# Substitutions in a minibinder against a VOC domain-containing protein

A loop phenylalanine is the most conspicuous residue of this site, a large aromatic ring among mostly polar neighbours. It belongs to the target, a VOC domain-containing protein from Candidatus Cloacimonadota, which was paired with a helical minibinder of 78 residues. All structures were computed, and every change in binding reflects a model's assessment of the predicted interface, not a measurement.

Target sequence: MIKHVGLTITDPAEIKNFYQDVLGLNLKKEFTLSKELNQQIFGFYEEVPVTILSNGESEIEIFVTHIPARNNYSHLCIEVDDRKALVKKAKAHKYPCIVIERKFEPLVFIQDSFGNCFEIKDKKGHKLHSI

Starting binder: GKELVKRFERTANPQEQLQFKSAMARYADARKALRAAGGKDPEKRARVRSILRILAILARQFGNRPAKEIVRELERQQ

Backbone model:
Amino acid sequence: MIKHVGLTITDPAEIKNFYQDVLGLNLKKEFTLSKELNQQIFGFYEEVPVTILSNGESEIEIFVTHIPARNNYSHLCIEVDDRKALVKKAKAHKYPCIVIERKFEPLVFIQDSFGNCFEIKDKKGHKLHSI
Amino acid sequence: GKELVKRFERTANPQEQLQFKSAMARYADARKALRAAGGKDPEKRARVRSILRILAILARQFGNRPAKEIVRELERQQ
Repeated sequence: MIKHVGLTITDPAEIKNFYQDVLGLNLKKEFTLSKELNQQIFGFYEEVPVTILSNGESEIEIFVTHIPARNNYSHLCIEVDDRKALVKKAKAHKYPCIVIERKFEPLVFIQDSFGNCFEIKDKKGHKLHSI
Repeated sequence: GKELVKRFERTANPQEQLQFKSAMARYADARKALRAAGGKDPEKRARVRSILRILAILARQFGNRPAKEIVRELERQQ
């Protein structure tokens, strides 16, 4: 399975304001990617701070840089225990929430301040079908 | 005020509008909370400044002159 995903933000306050406070992720590690490695891997000759967040099962690596991400169709789909509660929290914190009603199950997308996009699904759907 | 927001809406694509307007809503909430706490609470002042910083970043990334002017107006109020 996917071990982790790298994301880009341009202000470190978003780590607390969205990733911890809304998504409920916990700080796991912080490090600095050297400019030499950054140049070799991504093509930017600069040091970049990286924060790794986790919910115990999945990891998100957050790169804090002034260089904006290209977010045309890029998104993550995450499964949560209670997506209605998550959407309520995201709306209370005034983050973008797109809820598209469908006959059986809505499509739900939320974003951070910088356009990083998350499709939200309930874990419970698999259990219902197994009965 | 309203004229500048309308110019922003006419010149920003839908994704830029979503990002900027949601951040403006967060800014408004943070300002309201600061006023309710007496206007001097250090954590609430820091939150207001943080969201204003995000608005400035977004306006610059979008290259949108009305958005930049909105941020300058908010900065004068600080």

The binder's second helix lay along the target's H93 to P96 segment and reached Q111 and S113. Its third helix faced the target's T10, D11, N17 and F114. Each candidate was built from and compared with the reference, the best design up to that point. All substitutions were in the binder.

## R26M/L58Q

R26M/L58Q was a poorer predicted binder than the starting design. In the second helix, R26 had rested against the target's H93, K94 and Y95 and hydrogen-bonded to S113 and the K94 backbone. Methionine still touched K94 and Y95 but could not donate those bonds. In the third helix, Q58 traded leucine's contact with the target's F114 for a bond to the S113 backbone, which the binder's Q19 no longer reached.

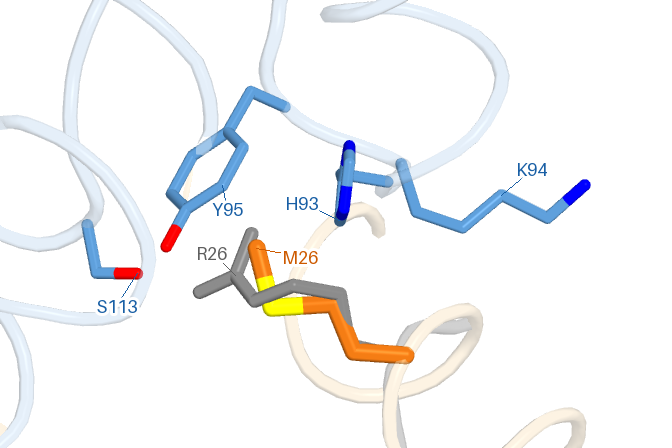
R26M beside the target's H93, K94, Y95 and S113, with the old side chain gray, the new one orange and target residues blue. Dashes in these pictures mark polar contacts in a single prediction; the text goes by what most predictions agree on, which may be fewer bonds.

## R26H/R53M

The candidate R26H/R53M was expected to be a much weaker binder, and the model could not place it reliably. Histidine lacks the reach of R26, while methionine lacks the charge with which R53, in the third helix, paired with the target's D11. Either loss could have mattered.

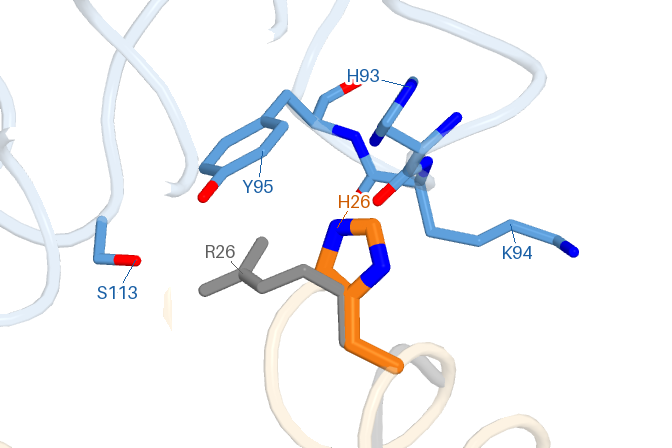
R26H, laid onto the reference pose, with the target's H93, K94, Y95 and S113.

## I57V/Q61R

I57V/Q61R gave a far poorer predicted binder with no dependable docking position. In the reference's third helix, I57 had covered the target's T10 and D11, and Q61 had hydrogen-bonded to T10. Valine offered less hydrocarbon surface and arginine added length and positive charge, but their effects could not be separated.

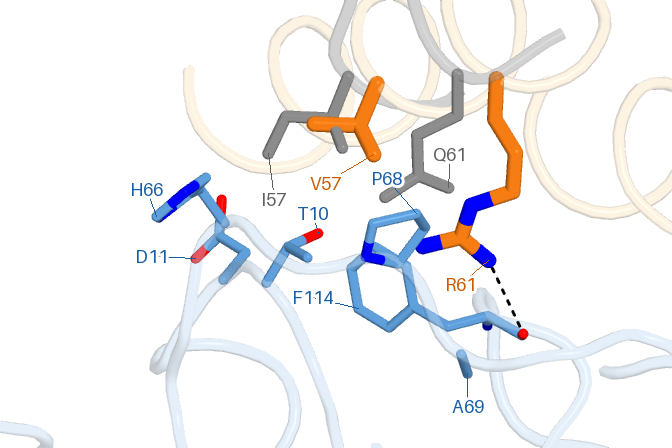
Q61R and I57V near the target's T10, D11, H66, P68 and F114.

## L18H/D29Q

With L18H/D29Q, the design was expected to bind much more weakly, and its placement was uncertain. Both positions lay in the second helix. Histidine put a polar ring where leucine had met the target's nonpolar P96, and glutamine removed the charge behind D29's salt bridge to the target's K94.

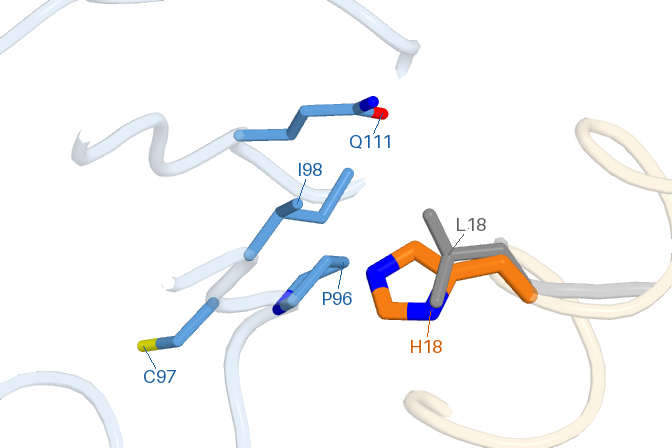
L18H, superimposed on the reference pose, near the target's P96, C97, I98 and Q111.

## Q15H/R53K

Q15H/R53K was a far poorer predicted binder, without a trustworthy model of the complex. Q15, early in the second helix, had hydrogen-bonded to the target's Q111, and a rigid ring may not have reproduced that geometry. Lysine kept the charge of R53 but not its broad guanidinium group, which suits a carboxylate such as the target's D11.

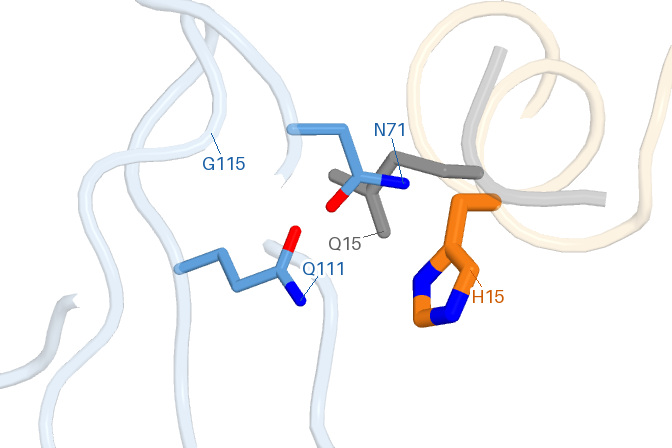
Q15H with the target's N71, Q111 and G115.

## R53S/I57T

A weaker binder was expected from R53S/I57T. Serine replaced the salt bridge to the target's D11 with a neutral hydrogen bond. Threonine stayed against the target's T10 but lost isoleucine's contact with D11. Both changes plausibly loosened the third helix's hold on this loop.

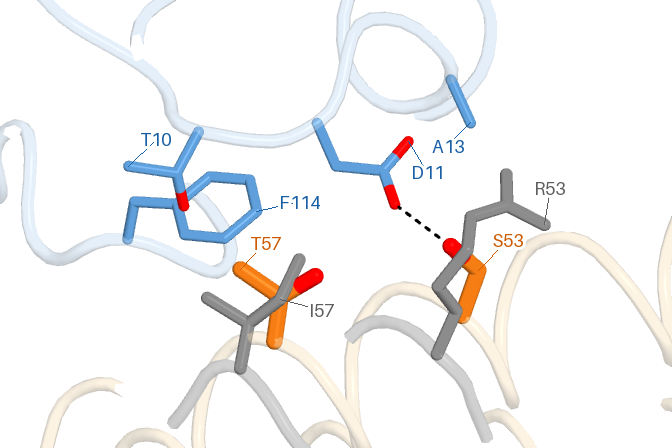
I57T and R53S facing the target's T10, D11, A13 and F114.

## R47K/I54V

R47K/I54V was a better predicted binder and became the reference. In the third helix, lysine leaned against the target's N17 where arginine had hydrogen-bonded to it. The smaller valine kept isoleucine's contact with the target's F114 and touched S113 instead of D11. The binder's D29 also lost its packing against the target's K94. The helix may have seated more comfortably, but the contacts did not clearly explain the gain.

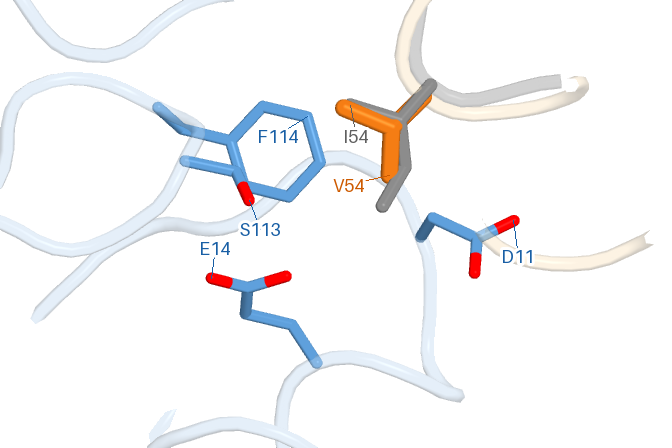
I54V among the target's D11, E14, S113 and F114.

## Q19R/Q61D

Adding Q19R/Q61D produced a design expected to be a stronger binder, and both substitutions were carried forward. From the second helix, Q19 had hydrogen-bonded to the target's S113 backbone. Arginine bonded to the backbone of F114 as well and lay against F114 and G115. Its length and multiple donor groups suit the exposed carbonyls of a loop.

D61 gave up glutamine's bond to the target's T10 but stayed against P68. Elsewhere, the binder's L18 gained the target's I98, while its K47 drew away from N17.

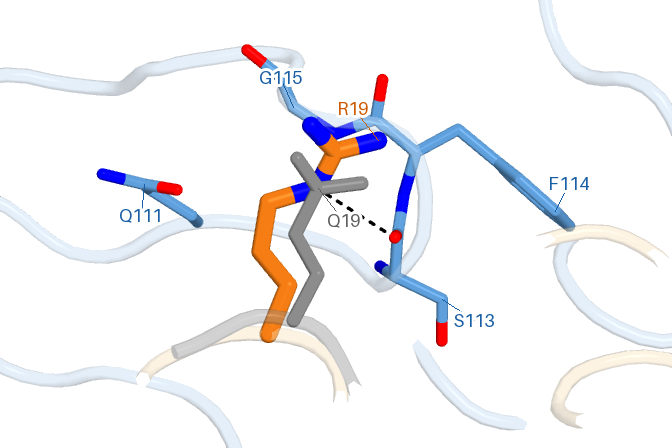
Q19R beside the target's Q111, S113, F114 and G115.

## L18M/L58A

L18M/L58A was an about equally good predicted binder, so the reference was retained. Flexible, nonpolar methionine covered the target's P96 and I98 as leucine had. L58 by now only grazed the target's S113, so shortening it to alanine probably sacrificed little. The binder's V54 and D61 picked up contacts with the target's S113 and H66, respectively.

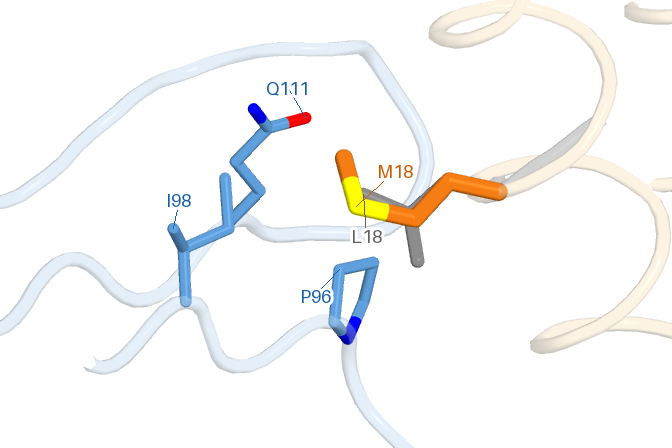
L18M against the target's P96, I98 and Q111.

## L18V/R26N

The pair L18V/R26N made a far poorer predicted binder, for which no reliable arrangement emerged. Both side chains became shorter. Valine had less reach toward the target's P96 and I98, and asparagine was unlikely to span K94, Y95 and S113 as arginine had.

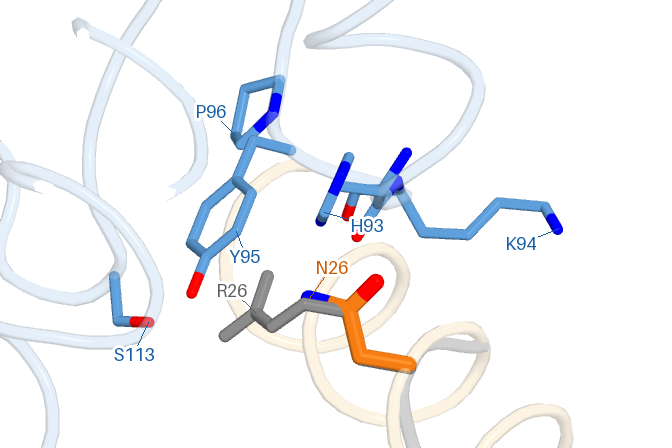
R26N, overlaid on the reference pose, with the target's H93 to P96 and S113.

## Q15M/R19I

Q15M/R19I was expected to be a much weaker binder and could not be docked with confidence. Both replacements were nonpolar, unsuited to the hydrogen bonds that Q15 had made with the target's Q111 and R19 with the backbone of S113 and F114.

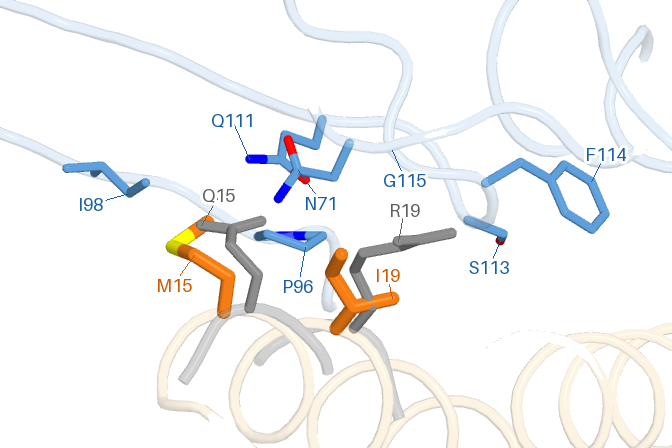
R19I and Q15M near the target's P96, I98, Q111, S113, F114 and G115.

## R19K/I57L

R19K/I57L yielded a far poorer predicted binder. Lysine still touched the target's G115 but lost the backbone hydrogen bonds and the contact with F114, suggesting that positive charge alone was insufficient. Leucine, branched differently from isoleucine, kept the target's T10 but also let go of F114. Thus chemically conservative substitutions together stripped contacts from the same aromatic residue.

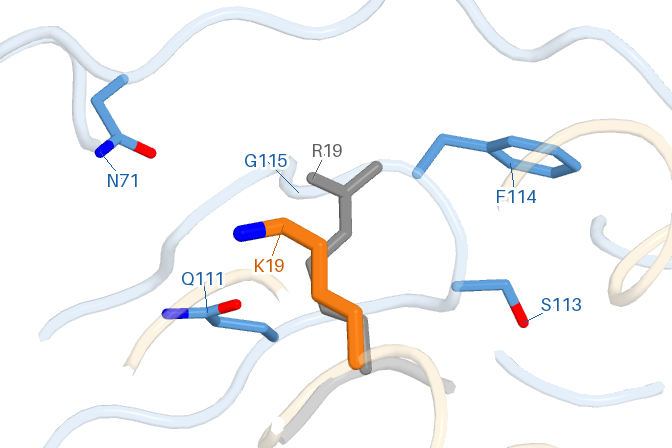
R19K with the target's N71, Q111, S113, F114 and G115.

## L18V/R19Q

The L18V/R19Q candidate was expected to be a weaker binder. Valine reached the target's P96 but not I98, and glutamine kept only the bond to the S113 backbone. Since V18 here allowed a defined complex, it was probably not the sole cause of the larger drop with L18V/R26N.

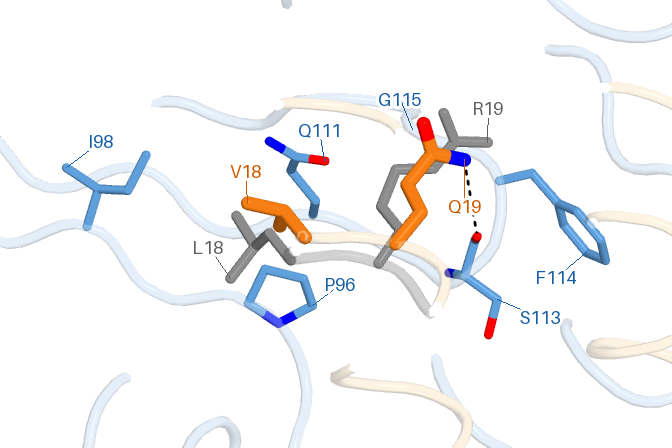
R19Q and L18V facing the target's P96, I98, Q111, S113, F114 and G115.

## Q15H/S22F

A much poorer predicted binder resulted from Q15H/S22F, whose position on the target was unresolved. Histidine again replaced the partner of the target's Q111. Small S22, in the second helix, had sat against the target's P96, where phenylalanine may have found too little room. Neither explanation was tested alone.

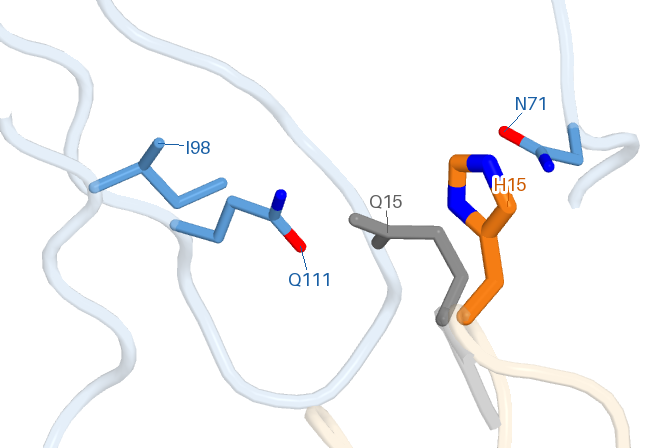
Q15H, placed on the reference pose, near the target's N71, I98 and Q111.

## G1S/K47Y

G1S/K47Y was expected to be a stronger binder and became the new reference. K47 had scarcely reached the target's N17, whereas tyrosine settled against it, offering a broad ring to a flat amide. Position 1, in the binder's terminal loop, had no persistent target contact either way, so tyrosine was the likelier contributor. The binder's V54 also gained contact with the target's S113, while its R26 lost H93.

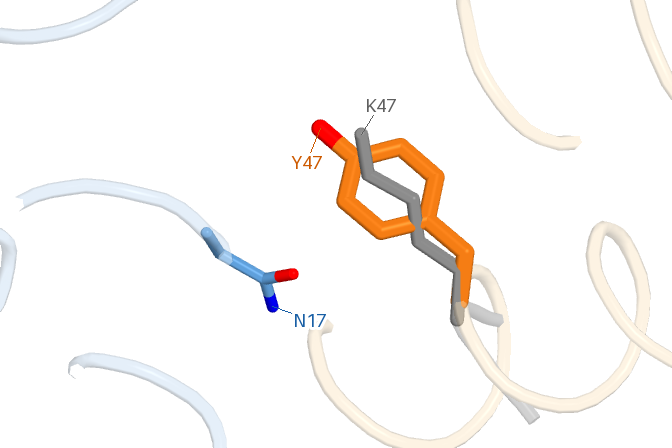
K47Y beside the target's N17.

## L18Q/D29E

L18Q/D29E proved a far poorer predicted binder, with no credible bound position. Glutamine brought a polar amide to the target's hydrophobic P96 and I98. Glutamate preserved the charge of D29, although its extra length may have disturbed the pairing with the target's K94.

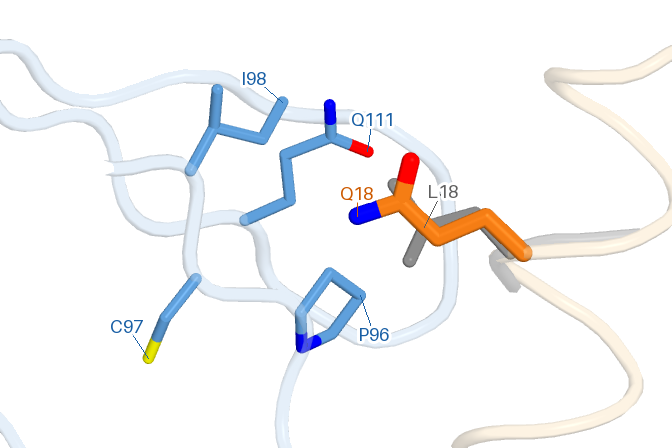
L18Q, aligned to the reference pose, with the target's P96, C97, I98 and Q111.

## R19Q/A28R

R19Q/A28R was expected to be a weaker binder. In this reference, R19 bonded to the target's F114 backbone and lay against G115, whereas glutamine bonded only to the S113 backbone. The binder's R26 regained the target's H93. Position 28, in the second helix, made no lasting target contact as either residue, which pointed to the loss of R19 as the likely cause.

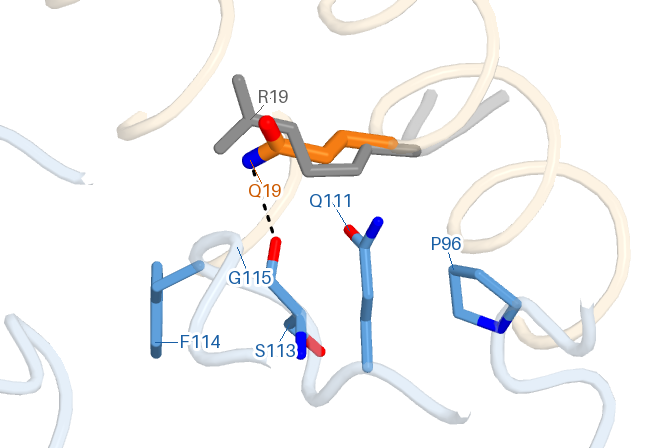
R19Q near the target's P96, Q111, S113, F114 and G115.

## L18F/A25Q

With L18F/A25Q came a much poorer predicted binder that the model could not confidently position. Both second-helix side chains grew. A rigid phenyl ring may have crowded the target's P96 and I98, or glutamine may have overfilled the space where alanine had met K94.

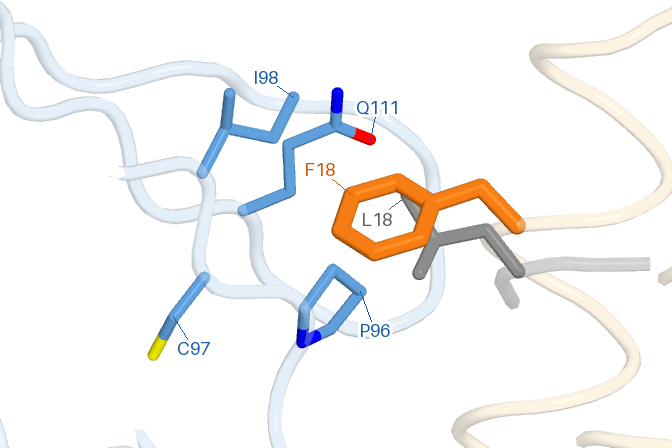
L18F with the target's P96, C97, I98 and Q111.

## What the target wants from a binder

The best design carried G1S/Q19R/R47Y/I54V/Q61D. It was a far better predicted binder than the starting design, and its interface was confidently modelled.

Final binder: SKELVKRFERTANPQEQLRFKSAMARYADARKALRAAGGKDPEKRAYVRSILRVLAILARDFGNRPAKEIVRELERQQ

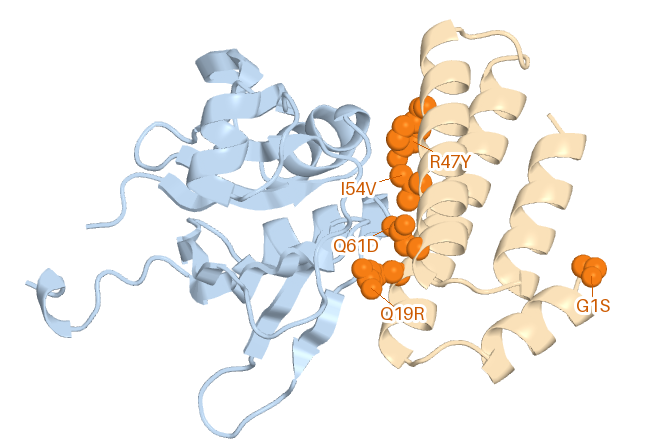
The whole final complex, with the target pale blue, the binder pale orange and side chains that differ from the start as orange spheres.

Because substitutions came in pairs, the preferences at individual positions remained inferences. On the binder's second helix, the predictions favored arginine at 19 and 26, long hydrogen-bond donors that reached the target's backbone at F114 and K94, respectively. They favored leucine or methionine at 18 over the target's P96 and I98. The best design also kept Q15 for the target's Q111, small residues at 22 and 25 against P96 and K94, and D29 for the charge of K94.

On the third helix, the predictions favored R53 opposite the target's D11, compact V54 beside S113, and I57 across T10 and F114. The binder's Y47 and S50 met the target's N17 through packing and hydrogen bonding, respectively, and its D61 lay against P68. Position 58 appeared tolerant of a small side chain.

The predictions argued against replacing the arginines at 19, 26 and 53, even with lysine where it was tried. They also disfavored polar, aromatic or shorter residues at 18, added bulk at 22 and 25, and the tested replacements at 15, 29 and 57. Side-chain reach and shape seemed to matter as much as charge or hydrophobicity.